User: The target is ATP-dependent Clp protease adapter protein ClpS, from bacteria.

Target sequence: MSTEQPAVTVRPAVSFAVASDEELERPYRVIVQNDDVTPMDFVVIVLRVFFGLDLARAEQVMLTAHYEGRALVTVLPLQEAQERVYQAHHAAREAGYPLTFYLEPDEQ

Starting nanobody, numbered sequentially: EVQLVESGGGLVQPGRSLTLSCAASGFISSINLMGWYRQAPGKQRELVAAIMPGITIYADSVKGRFTISRDNAKNSIYLQMNSLRPEDTALYYCAALSFRSVKWYWGQGTQVTVSS

Model: All structures and outcomes here are model predictions, untested by experiment.

User: What do the binder swaps I28T, R100K and V102I do together?

Model: Binder I28 has no steady contact, R100 grazes target A95 and Y97, and V102, in CDR3, rests against target D41 and I45. The modelled interaction gets stronger, and this mutant becomes the parent for further swaps. I102 meets target P39, D41 and F42, while contacts at the other two positions are unchanged. Isoleucine's extra carbon may fill that patch better, though no swap is isolated.

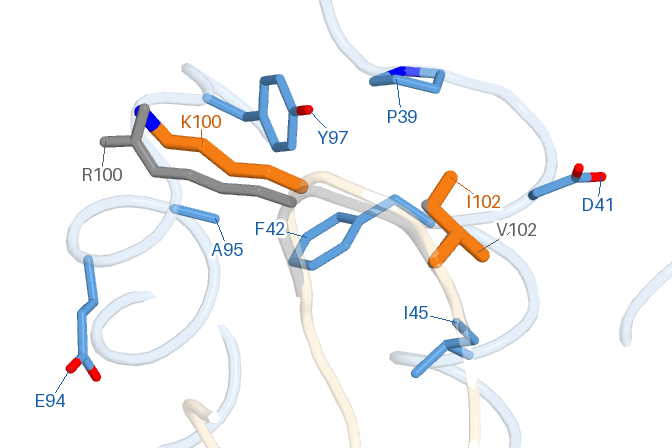
V102I and R100K near target P39, D41, F42 and Y97, with old side chains gray, new ones orange and target residues blue. Throughout, dashed lines are the polar contacts of just the one model drawn; the description keeps to bonds found in a majority of the models.

User: What about I57D?

Model: Binder I57, in CDR2, lies against target F50. Predicted affinity falls sharply, and no reliable pose emerges. A charged aspartate probably pays heavily for shedding water beside an aromatic ring.

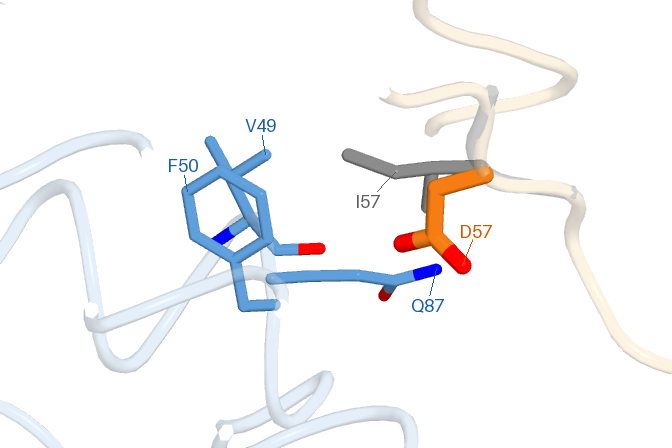
I57D laid onto the parent's pose, near target V49, F50 and Q87.

User: And I57R with F99P?

Model: Binder I57 contacts target F50, while F99, in CDR3, nestles among target F42, A91 and A95. This is a much poorer predicted binder, with no dependable placement. Either a charge at a nonpolar contact or a backbone-constraining proline in place of the aromatic ring could be responsible.

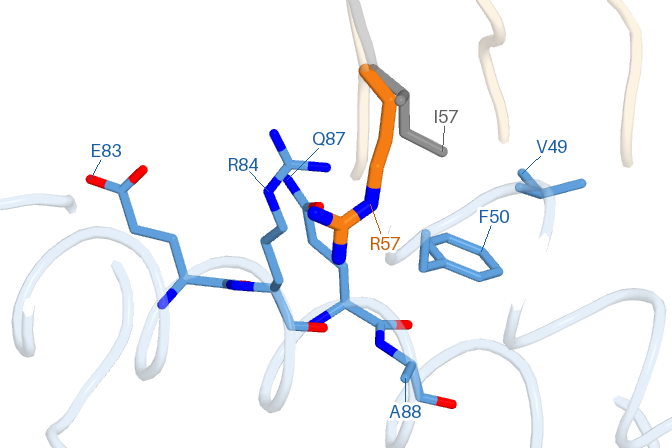
I57R laid onto the parent's pose, near target F50, R84 and Q87.

User: How does T56E fare?

Model: Binder T56, in CDR2, only brushes target Q87. Predicted affinity is about level, so the parent stays. Glutamate also just skims that residue, suggesting that this side chain contributes little.

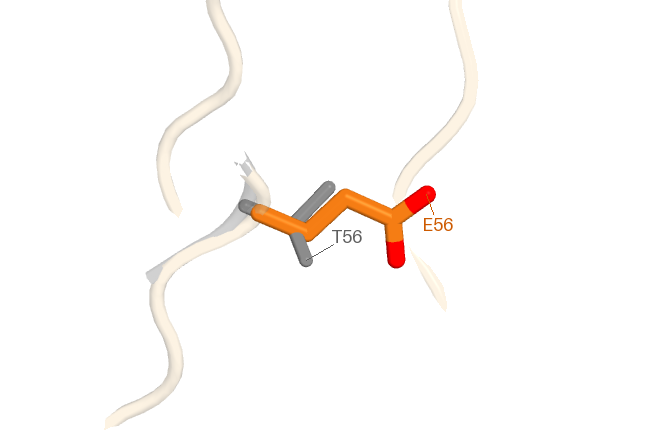
T56E, with no target residue close enough to draw.

User: What happens with L33I, M52V and I102V?

Model: Binder L33, in CDR1, grazes target V49; M52, in CDR2, meets target F50 and A91; and I102 covers target P39, D41 and F42. The modelled interaction gets far weaker, and the pose is uncertain. Shortening both M52 and I102 may leave gaps in the packing.

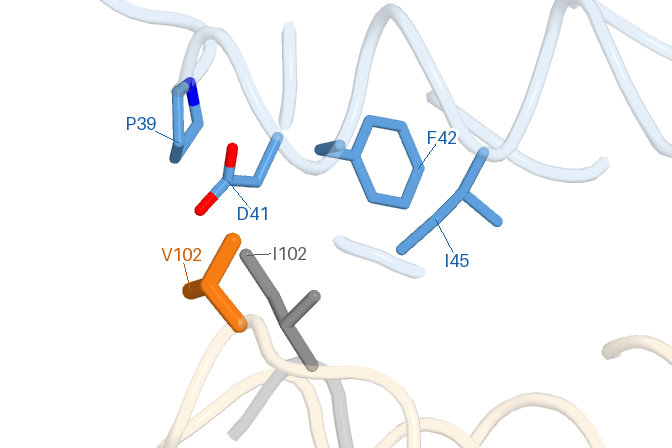
I102V beside target P39, D41, F42 and I45.

User: What does F99A do alone?

Model: The binder's ring sits among target F42, A91 and A95. Without it, predicted affinity falls steeply and no convincing pose remains. Alanine's methyl group is probably too small to span that nonpolar patch.

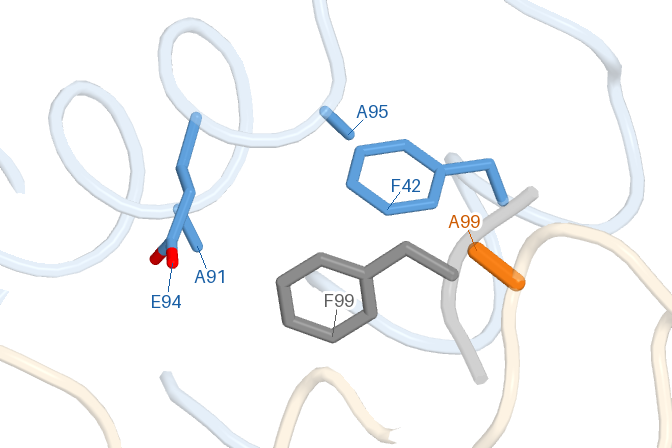
F99A laid onto the parent's pose, near target F42, A91 and A95.

User: And G54D?

Model: Binder G54, in CDR2, makes no lasting contact with the target. The mutant is a far poorer predicted binder. Aspartate makes none either, so contacts don't explain this. The loop may need a backbone shape that glycine adopts more easily.

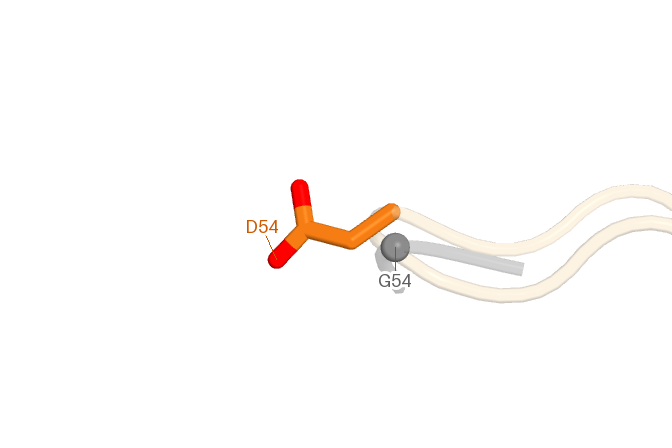
G54D, with no target residue near enough to show.

User: How about F99Y?

Model: Binder F99 again starts against target F42, A91 and A95. The modelled interaction becomes much weaker, with no trustworthy pose. Tyrosine adds only a hydroxyl, so the site may lack room or a hydrogen-bond partner for it.

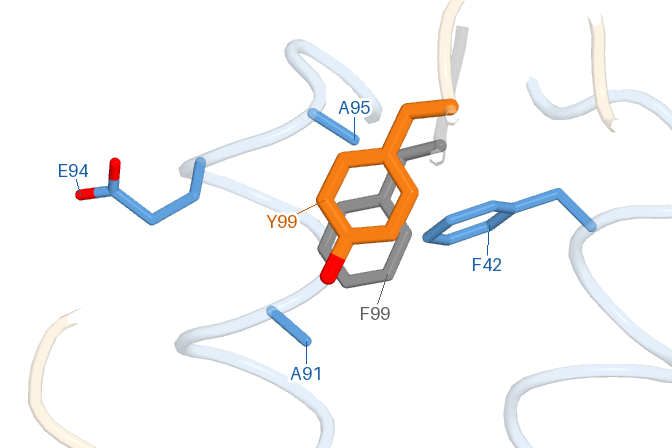
F99Y beside target F42, A91, E94 and A95.

User: What comes of P53R, I55H and I57L?

Model: In the binder's CDR2, P53 brushes target H90, I55 leans on target Q87 and H90, and I57 meets target F50. Predicted affinity drops a long way, and the placement is unresolved. Lost proline rigidity or altered packing at either isoleucine could contribute.

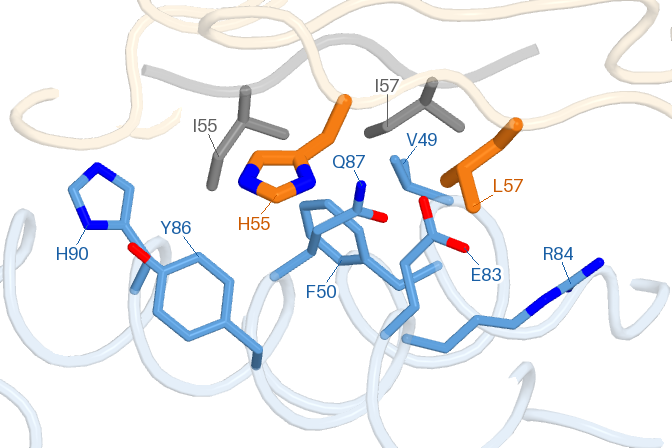
I57L and I55H near target F50, Q87 and H90.

User: And G54Y with I57P?

Model: Binder G54 has no steady partner, whereas I57 touches target F50. The result is a much poorer predicted binder without a settled pose. Removing a glycine and adding a proline may distort CDR2.

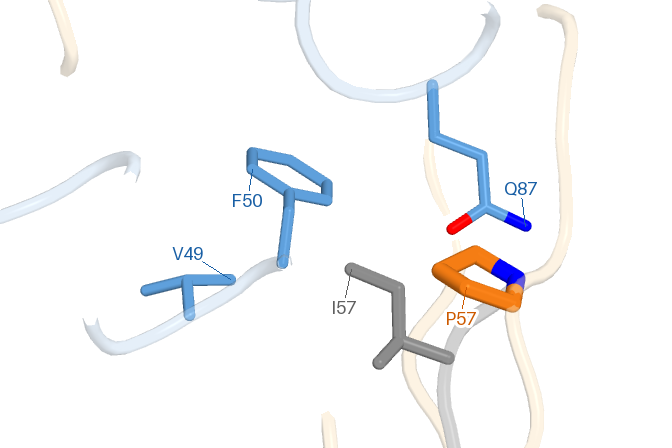
I57P near target V49, F50 and Q87.

User: What does L97I do?

Model: Binder L97, in CDR3, rests on target I45. Predicted affinity rises, and this mutant becomes the parent. I97 keeps that contact, and binder W104 now lies against target R48. Branching closer to the backbone may help seat the loop while keeping the contact nonpolar.

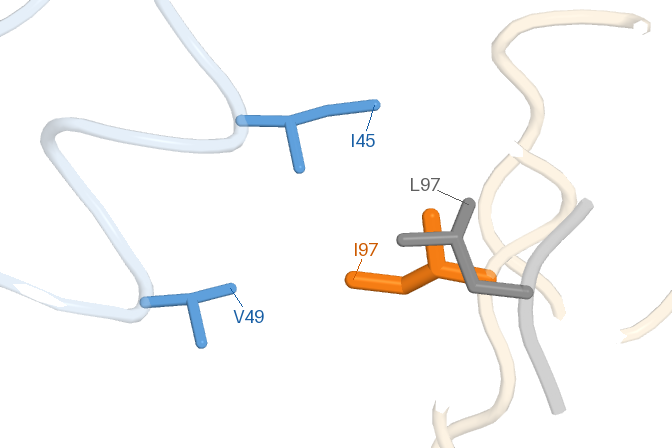
L97I beside target I45 and V49.

User: What about I57D together with I102V?

Model: Binder I57 touches target F50, and I102 covers target P39, D41 and F42. The modelled interaction gets far weaker. D57 forms a salt bridge with target R84 while binder D60 loses its own, and V102 contacts target D41 and I45. A backbone hydrogen bond appears between binder P53 and target H90, and one between binder T56 and target Q87 disappears. These traded polar contacts apparently cannot replace the lost packing.

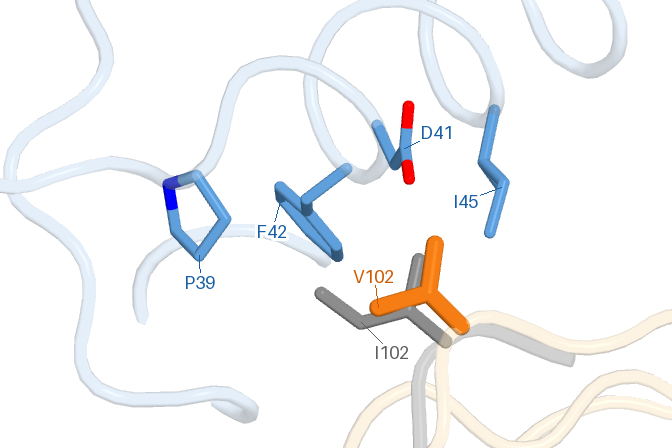
I102V near target P39, D41, F42 and I45.

User: How do L33I and K100R fare?

Model: Binder L33 now sits against target V49, and K100 has no steady contact. This is a better predicted binder and becomes the parent. I33 reaches target V49 and F50, and binder M52 also gains contact with that ring, although binder T56 loses its backbone hydrogen bond to target Q87. R100 remains unengaged, so fuller nonpolar packing is a plausible reason, but the swaps are not separated.

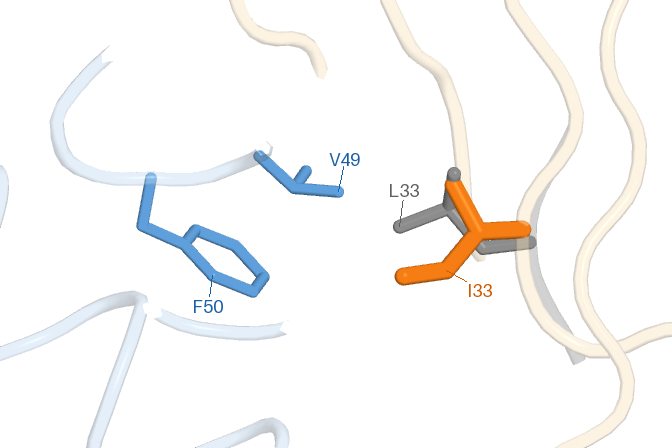
L33I beside target V49 and F50.

User: What happens with I33Y, I102H and W104V?

Model: Binder I33 contacts target V49 and F50; I102 meets target P39, D41 and F42; and W104, in CDR3, lies along target I45 and R48. Predicted affinity falls greatly, leaving no reliable pose. Two bulkier, more polar rings may fit badly, and valine offers far less surface than tryptophan.

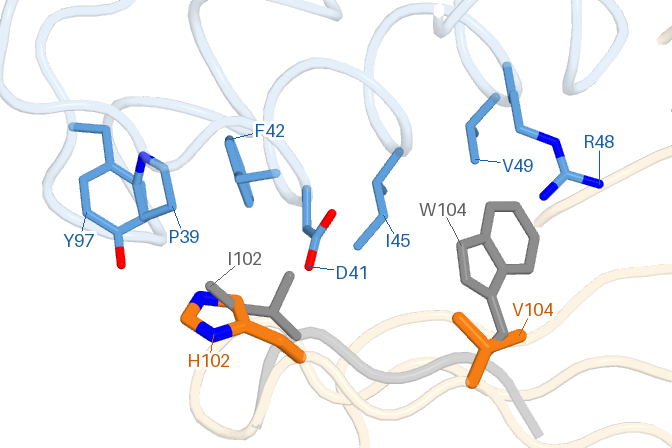
I102H and W104V laid onto the parent's pose, near target P39, F42, I45 and R48.

User: And I55V, I97T and F99M?

Model: Binder I55 touches target Q87 and H90, I97 touches target I45, and F99 meets target F42, A91 and A95. A much weaker modelled interaction follows, with uncertain placement. All three swaps trim nonpolar surface, which may loosen the fit.

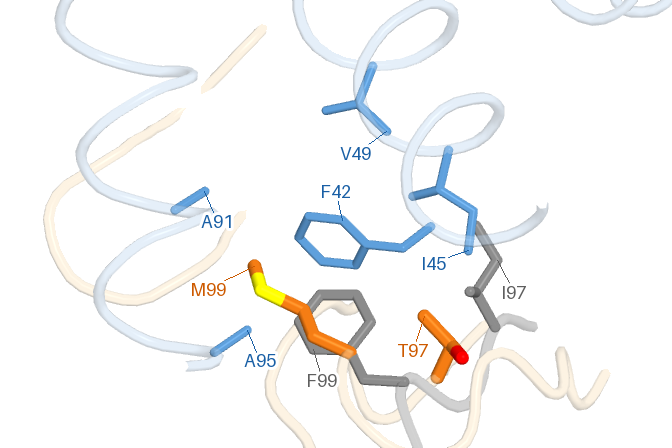
F99M and I97T near target F42, I45, A91 and A95.

User: What about T56R, I97F and F99L?

Model: Binder T56 skims target Q87, I97 rests on target I45, and F99 sits among target F42, A91 and A95. The mutant is a far poorer predicted binder, lacking a clear pose. Both CDR3 positions stay hydrophobic, so shape may matter, though the added arginine could also contribute.

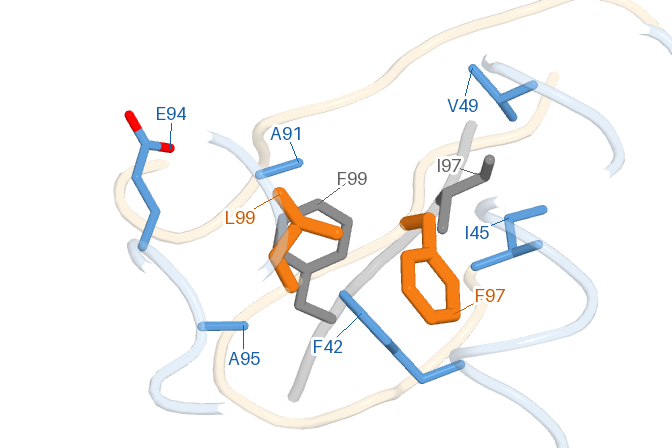
F99L and I97F near target F42, I45, V49 and A91.

User: How does I33L with I57D do?

Model: Binder I33 and I57 both contact target V49 and F50 in this parent. Predicted affinity falls sharply, and the pose is unresolved. Reshaping one side chain and charging the other probably disrupts their shared nonpolar cluster.

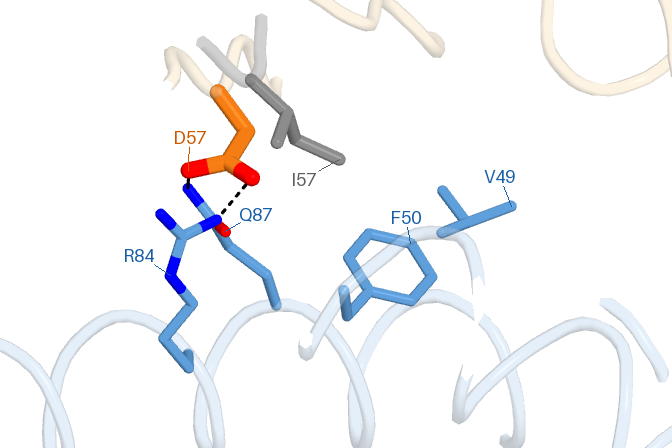
I57D near target V49, F50, R84 and Q87.

User: And I57D alone on this parent?

Model: Binder I57 lies against target V49 and F50. The modelled interaction again gets much weaker, with no dependable pose. Aspartate is enough to cause this even with binder I33 retained, consistent with a patch that disfavors charge.

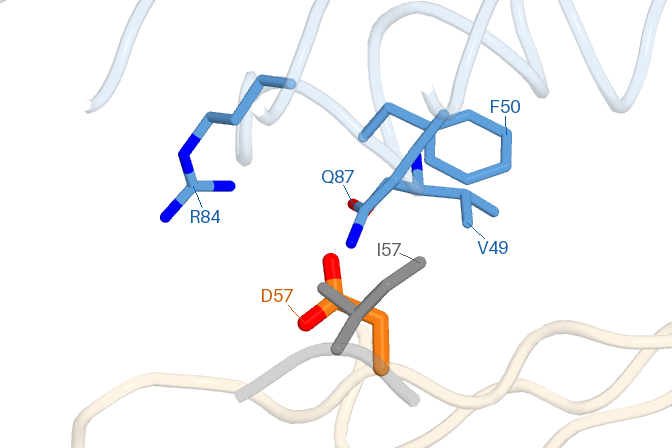
I57D beside target V49, F50, R84 and Q87.

User: Which design is best overall, and what does this target want?

Model: The best carries I28T, L33I, L97I and V102I, with position 100 back to arginine, and is a far better predicted binder than the start.

Its sequence: EVQLVESGGGLVQPGRSLTLSCAASGFTSSINIMGWYRQAPGKQRELVAAIMPGITIYADSVKGRFTISRDNAKNSIYLQMNSLRPEDTALYYCAAISFRSIKWYWGQGTQVTVSS

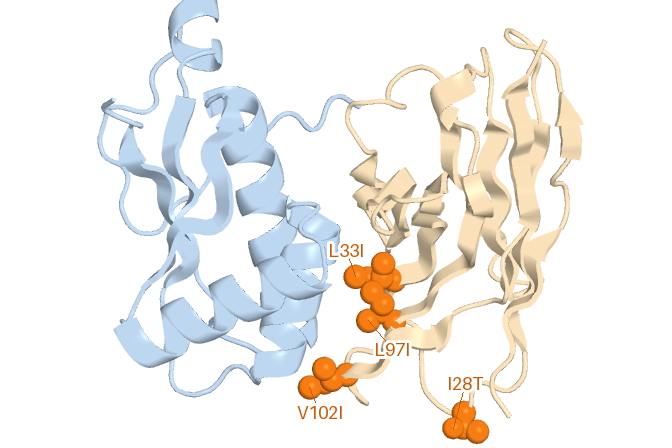
The whole final complex, with the target pale blue, the binder pale orange and side chains that differ from the start as orange spheres.

Its confidently modelled interface lies mostly on target helices, where the predictions favor closely fitted nonpolar side chains. Binder I33, M52 and I57 gather around target F50, with both isoleucines also touching target V49, while binder I55 rests on target Q87 and H90. In CDR3, the predictions favor isoleucine at 97 against target I45, phenylalanine at 99 among target F42, A91 and A95, isoleucine at 102 by target P39 and F42, and tryptophan at 104 along target I45 and R48. Single swaps support the choices at binder 57, 97 and 99; the others rest on contacts and combined swaps.

The predictions argue against charge at binder 57, even where a salt bridge can form, against shrinking or hydroxylating F99, and against replacing G54 with aspartate, despite its lack of steady target contact.